# An antibody Fv against UPF0102 protein ENV77_04400

The target is UPF0102 protein ENV77_04400 from a Hydrogenedentes bacterium. The site is a largely basic helical face with neighbouring strands and loops. Every structure and outcome here is computed, and none rests on binding measurements.

Target sequence: MNRVFSYIFSILQKIFPFDLKPISRTQDLGRAGELEAERFLKNAGLSIVDRNVRVGKFEIDLIAKDGDEIIFVEVKTRRSDKWGYPEGSVDYKKQKALKKAGRYYFLKHCNQKQTYRFDIIAITCEPTISIEWIKNAF

Starting Fv: VH: QVQLQESGPGLVKPSETLSLTCTVSGGLDEDDLWTWIRQPPGKGLEWIGYILIDVGALYNPSLKSRVTISVDTSKSQFSLKLSSVTAADTAVYYCATTKDDGYGDGEVLYVWGHGTTVTVSS VL: DIQMTQSPSSVSASVGDRVTITCRASQGIDSWVAWYQQKPGKAPKLLIYAASTLQSGVPSRFSGSGSGTDFTLTISSLQPEDFATYYCQQMFQWLPTFGQGTKVEIK

Numbering runs sequentially along each chain. Binder residues are marked VH or VL, and unmarked residues belong to the target.

## Loops facing the helix

In which direction does VH Leu58Phe/VL Phe92Asp shift affinity?

Result: Downward; affinity likely drops. VH Leu58 packs against Lys108, while VL Phe92 lies against Lys113 and shares a backbone hydrogen bond with Gln112. The mutant has no reliable pose. Added bulk at the first position or the lost ring at the second could be responsible.

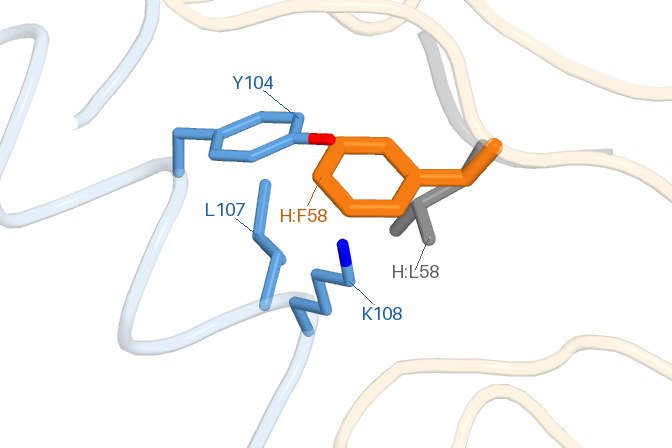
VH Leu58Phe, laid onto the earlier pose near Tyr104, Leu107 and Lys108, with the old side chain gray, the new one orange and target residues blue. Only one of the repeated predictions is pictured each time, with dashes for its possible hydrogen bonds; only those that persist from model to model count as bonds in the text.

Does VH Asp31Ser/Gly106Gln damage binding?

Result: It doesn't; predicted binding is stable. The pose shifts, and the backbone hydrogen bond at VH 31 moves from Arg103 to Lys100. VH 106 has no lasting contact either way. VL Gln93 gains Tyr116 as VL Trp94 loses Leu107, perhaps an even trade.

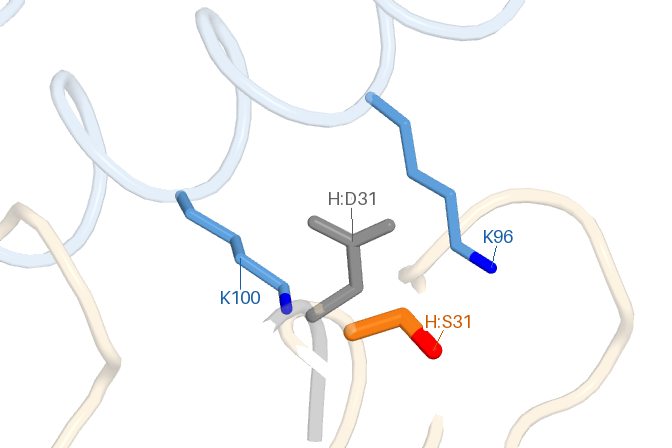
VH Asp31Ser near Lys96 and Lys100, with the old binder laid onto the new pose.

Is VH Leu33Phe/Asp105Gly/VL Asp30Arg a better binder than the best design so far?

Result: No; it is predicted to bind worse. VH Leu33 packs on Leu107, whereas VH Asp105 and VL Asp30 only graze Gln112 and Lys113, respectively. No dependable pose emerges. The ring may crowd the helix, or the arginine may be repelled by Lys113.

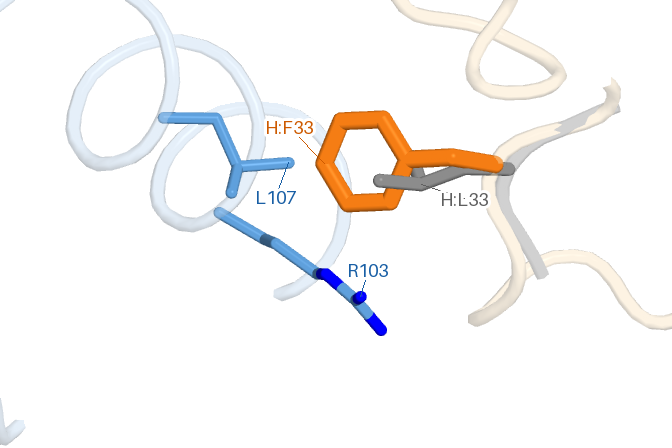
VH Leu33Phe, laid onto the earlier pose near Arg103 and Leu107.

Which way does VH Gly56Trp/VL Gln93Ser move affinity?

Result: Downward; affinity likely drops sharply. VH Gly56 just brushes Tyr104, as VL Gln93 does Gln112, and the mutant's placement is uncertain. Glycine needs little room and permits unusual backbone turns, so tryptophan is the likelier culprit, though it is not tested alone.

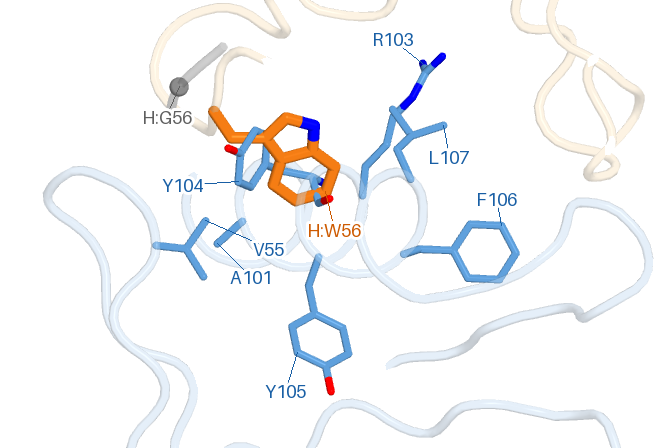
VH Gly56Trp, laid onto the earlier pose near Ala101, Tyr104 and Tyr105.

## CDR-H2 and the third loops

Does VH Leu58Ile/Asp105Thr/VL Met91Leu harm binding?

Result: It doesn't; predicted binding improves, and this becomes the best design so far. In a shifted pose, VH Ile58 packs on Tyr104 and Leu107, where leucine met Lys108. The other two positions lose faint contacts with Gln112. VH Leu52 gains Arg103, while VL Ile2 and VL Phe92 add contacts with Gln112. Branched isoleucine plausibly suits the hydrophobic patch, but no substitution can be credited separately.

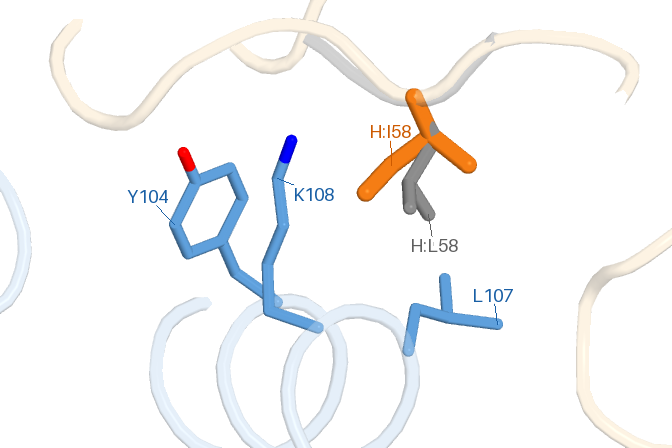
VH Leu58Ile near Tyr104, Leu107 and Lys108, with the old binder laid onto the new pose.

Does VH Leu109Met outperform the best design so far?

Result: No; predicted binding is about equal. Neither hydrophobic side chain holds a target contact, and VH Ile58 additionally reaching Lys108 makes no evident difference.

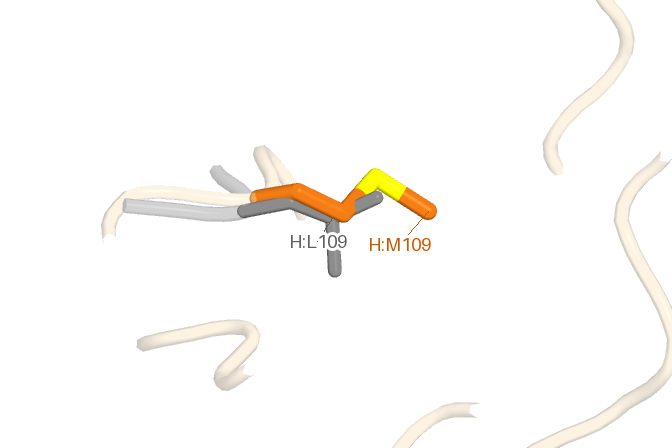
VH Leu109Met, with no target residue close enough to draw.

How does VH Val55Tyr shift affinity?

Result: Downward; affinity likely drops. VH Val55 fits among Phe58, Lys100 and Tyr104. Tyrosine gives up Phe58, reaches the target's Val55, Gly56 and Ala101, and hydrogen-bonds to the Ala97 backbone. VH Asp31 gains a salt bridge with Lys100, but VH Ile53 loses its backbone bond to that lysine, and VH Asp54 loses Phe58 and its backbone pairing with Lys57. The larger side chain seems to unseat its neighbours.

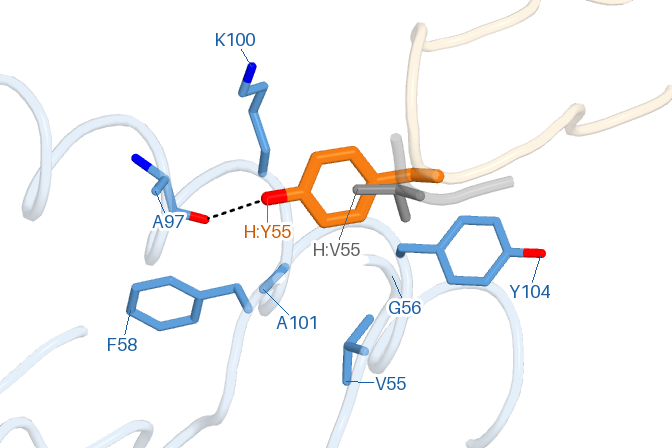
VH Val55Tyr near Phe58, Ala97, Lys100 and Tyr104.

Does VH Lys99Arg/Asp101Tyr weaken binding?

Result: It doesn't; modelled binding holds steady. Neither position engages the target persistently before or after, which may explain why even replacing an acid with a ring is tolerated.

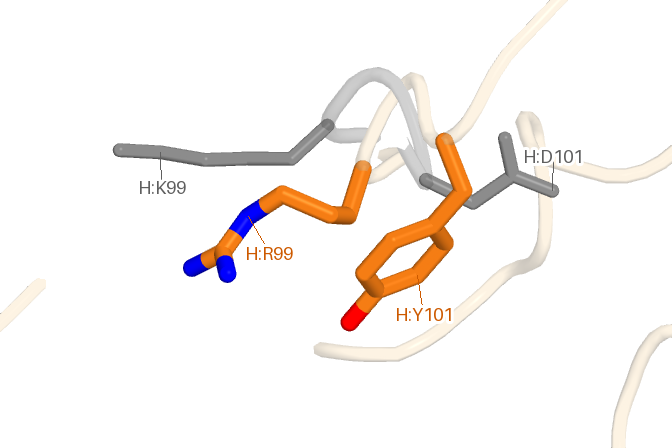
VH Lys99Arg/Asp101Tyr, with no target residue close enough to draw.

## CDR-H2 and CDR-H1

Is VH Val55Lys/Gly56Leu stronger than the best design so far?

Result: No; it is predicted to bind far worse. The valine's packing and the glycine's light touch on Tyr104 give way to an unreliable pose. Lysine would bring positive charge near Lys100, and leucine would add bulk beside Tyr104. Either could interfere.

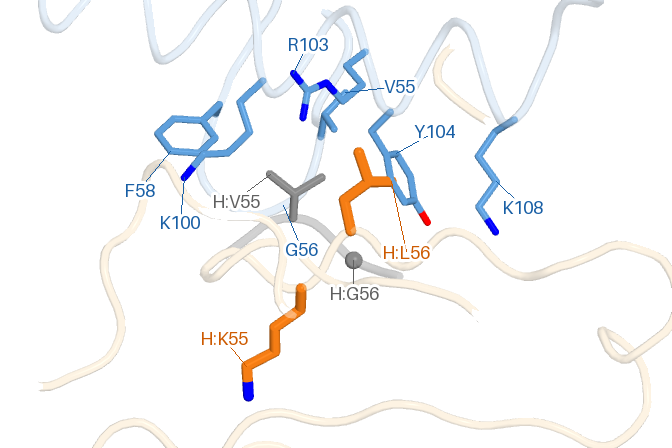
VH Val55Lys/Gly56Leu, laid onto the earlier pose near Phe58, Lys100 and Tyr104.

In which direction does VH Gly56Ile/Ile58Trp shift affinity?

Result: Downward; affinity likely falls steeply. Both positions border Tyr104, VH Ile58 also packs on Leu107, and the mutant cannot be placed with confidence. Crowding is plausible, since both side chains grow. Every mutant replacing VH Gly56 fares very poorly, although each carries a second substitution.

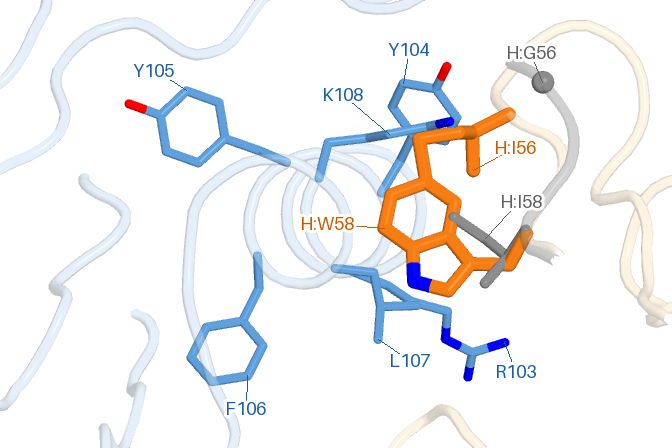
VH Gly56Ile/Ile58Trp, laid onto the earlier pose near Tyr104, Leu107 and Lys108.

Does VH Asp31Glu/Val55Met damage binding?

Result: It does; predicted binding suffers greatly. VH Glu31 preserves the aspartate's packing and salt bridge with Lys96. VH Met55 keeps the valine's partners and adds the target's Val55 and Ala101. However, VH Leu52 loses Arg103, and VH Asp54 again loses Phe58 and its backbone pairing with Lys57. The resemblance to the tyrosine mutant suggests excess size at VH 55, though the glutamate may contribute.

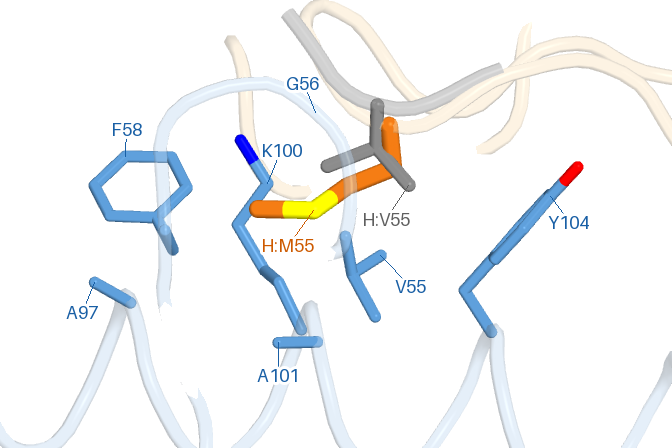
VH Val55Met near Phe58, Lys100, Ala101 and Tyr104.

Does VH Asp31Asn bind more tightly than the best design so far?

Result: No; computed binding is about equal. Asparagine still packs on Lys96 but cannot form the salt bridge, so that charge pair appears dispensable.

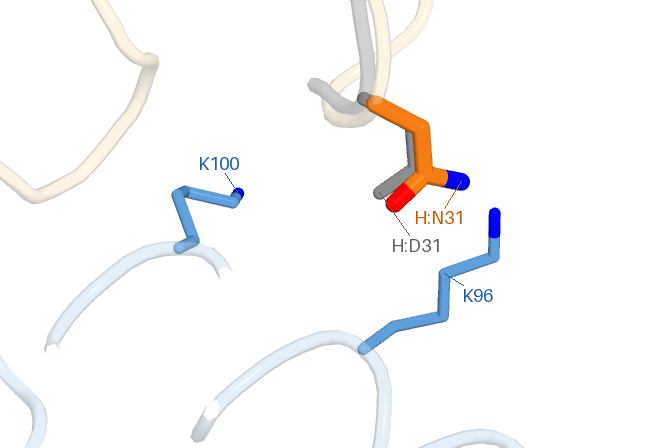
VH Asp31Asn near Lys96 and Lys100.

Which way does VH Leu52Tyr move affinity?

Result: Downward; affinity likely drops. Leucine packs on Lys100 and Arg103, whereas tyrosine keeps the former and hydrogen-bonds to the latter. VH Asp31 and VH Asp54 gain salt bridges to Lys100, and VH Ile58 reaches Lys108. Yet VH Ile53 and VH Val55 lose contacts with Lys100, and VH Asp54 loses its Lys57 salt bridge. The new polar contacts apparently fail to repay a disturbed fit.

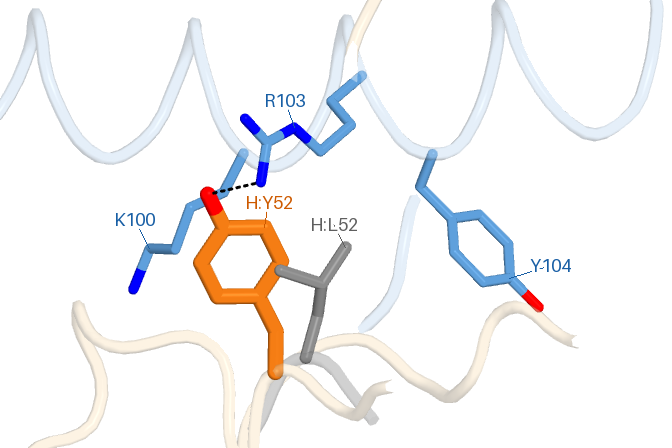
VH Leu52Tyr near Lys100, Arg103 and Tyr104.

## CDR-H3 and the surrounding loops

Does VH Gly106Ile/Glu107Pro impair binding?

Result: It doesn't; predicted binding improves, making this the best design so far. The salt bridge from VH Glu107 to Arg103 disappears, and neither new residue has a lasting target contact. VL Gln93 gains a hydrogen bond to Gln112 and VL Leu95 packs on Leu107, while VH Asp31 loses packing on Lys96 and VH Leu33 and VH Leu52 lose it on Arg103. Both substitutions restrict the backbone, so a better-shaped loop is one possible explanation.

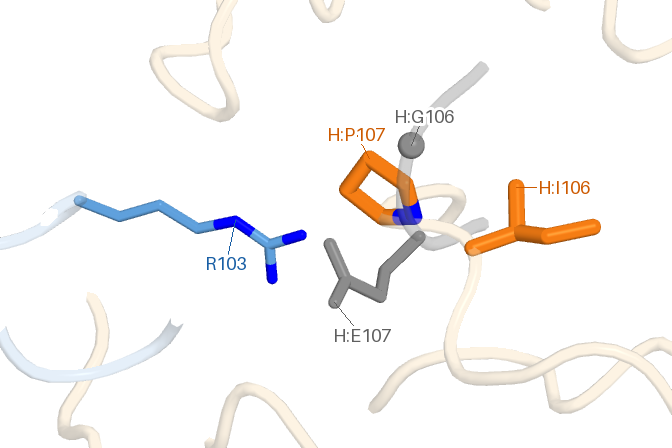
VH Gly106Ile/Glu107Pro near Arg103.

Is VH Asp54Asn/VL Leu95Thr an advance on the best design so far?

Result: No; it is expected to bind worse. VH Asp54 packs on Lys57 and Phe58, holding Lys57 by a salt bridge and backbone bond. Asparagine merely skims Phe58 and Lys100. VL Thr95 loses the leucine's packing on Leu107 and Gln112. The pose shifts, trading bonds to Lys96 and Lys100 for contacts with Arg103 and Tyr104. Lost charge, lost hydrophobic surface or both may be responsible.

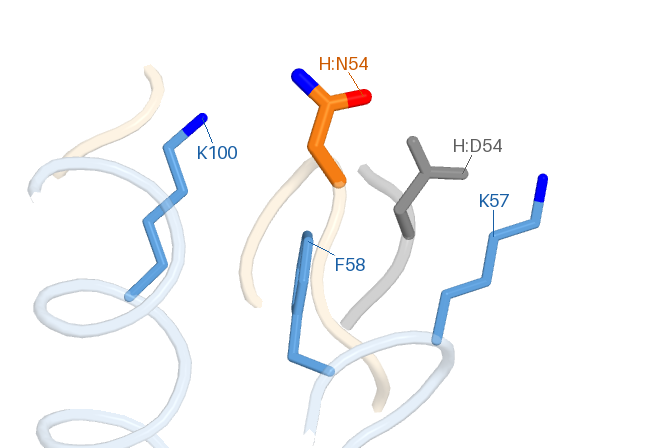
VH Asp54Asn near Lys57, Phe58 and Lys100.

In which direction does VH Asp100Gly shift affinity?

Result: Upward; affinity likely rises, and the substitution is kept. VH Asp100 pairs with Arg103 in the starting design but by now has no stable contact, and neither does glycine. In a shifted pose, VH Glu30 forms a salt bridge with Lys100, VH Asp31 makes a backbone bond to Arg103, and VH Leu52 packs on Tyr104. The Lys96 salt bridge and backbone bonds to Lys100 are lost. The effect seems indirect, perhaps through added loop freedom.

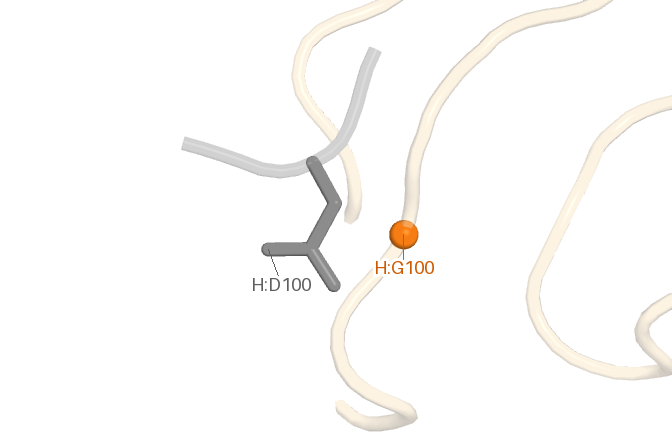
VH Asp100Gly, with the old binder laid onto the new pose and no target residue close enough to draw.

## The whole interface

The best design overall carries VH Leu58Ile/Asp100Gly/Asp105Thr/Gly106Ile/Glu107Pro and VL Met91Leu. It is predicted to bind far better than the starting Fv, with a confidently modelled interface.

Final Fv: VH: QVQLQESGPGLVKPSETLSLTCTVSGGLDEDDLWTWIRQPPGKGLEWIGYILIDVGAIYNPSLKSRVTISVDTSKSQFSLKLSSVTAADTAVYYCATTKGDGYGTIPVLYVWGHGTTVTVSS VL: DIQMTQSPSSVSASVGDRVTITCRASQGIDSWVAWYQQKPGKAPKLLIYAASTLQSGVPSRFSGSGSGTDFTLTISSLQPEDFATYYCQQLFQWLPTFGQGTKVEIK

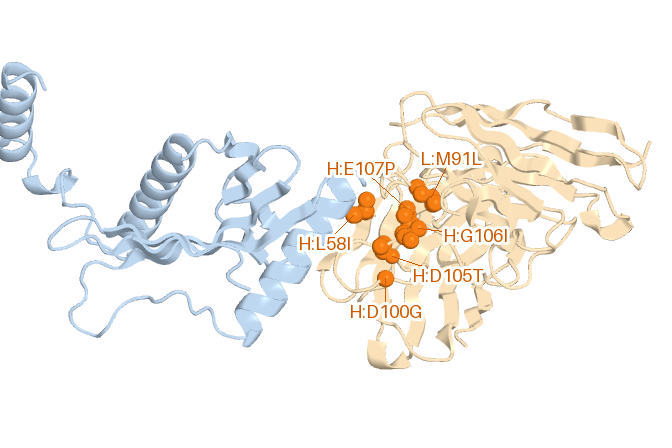
The final complex, with the target pale blue, the binder pale orange and side chains that differ from the start as orange spheres.

The predictions favor compact aliphatic side chains at VH 52, 55 and 58 around Tyr104 and Leu107, with glycine retained at VH 56. Acids at VH 30 and 54 pair with Lys100, while VH 31 tolerates neutral polar residues. Aromatic rings cover the other end of the site: VL Phe92 and VL Trp94 lie along the loop containing Gln112, VL Trp32 packs on Gln112 itself, and VH Tyr103 meets Tyr116. CDR-H3 appears to benefit from reshaping, even at the cost of a salt bridge.

The predictions argue against enlarging VH 52 or 55 and, less conclusively, VH 56 or 58. They also suggest caution in removing the acid at VH 54, shrinking the hydrophobic residues of CDR-L3, or adding positive charge near the target's lysines.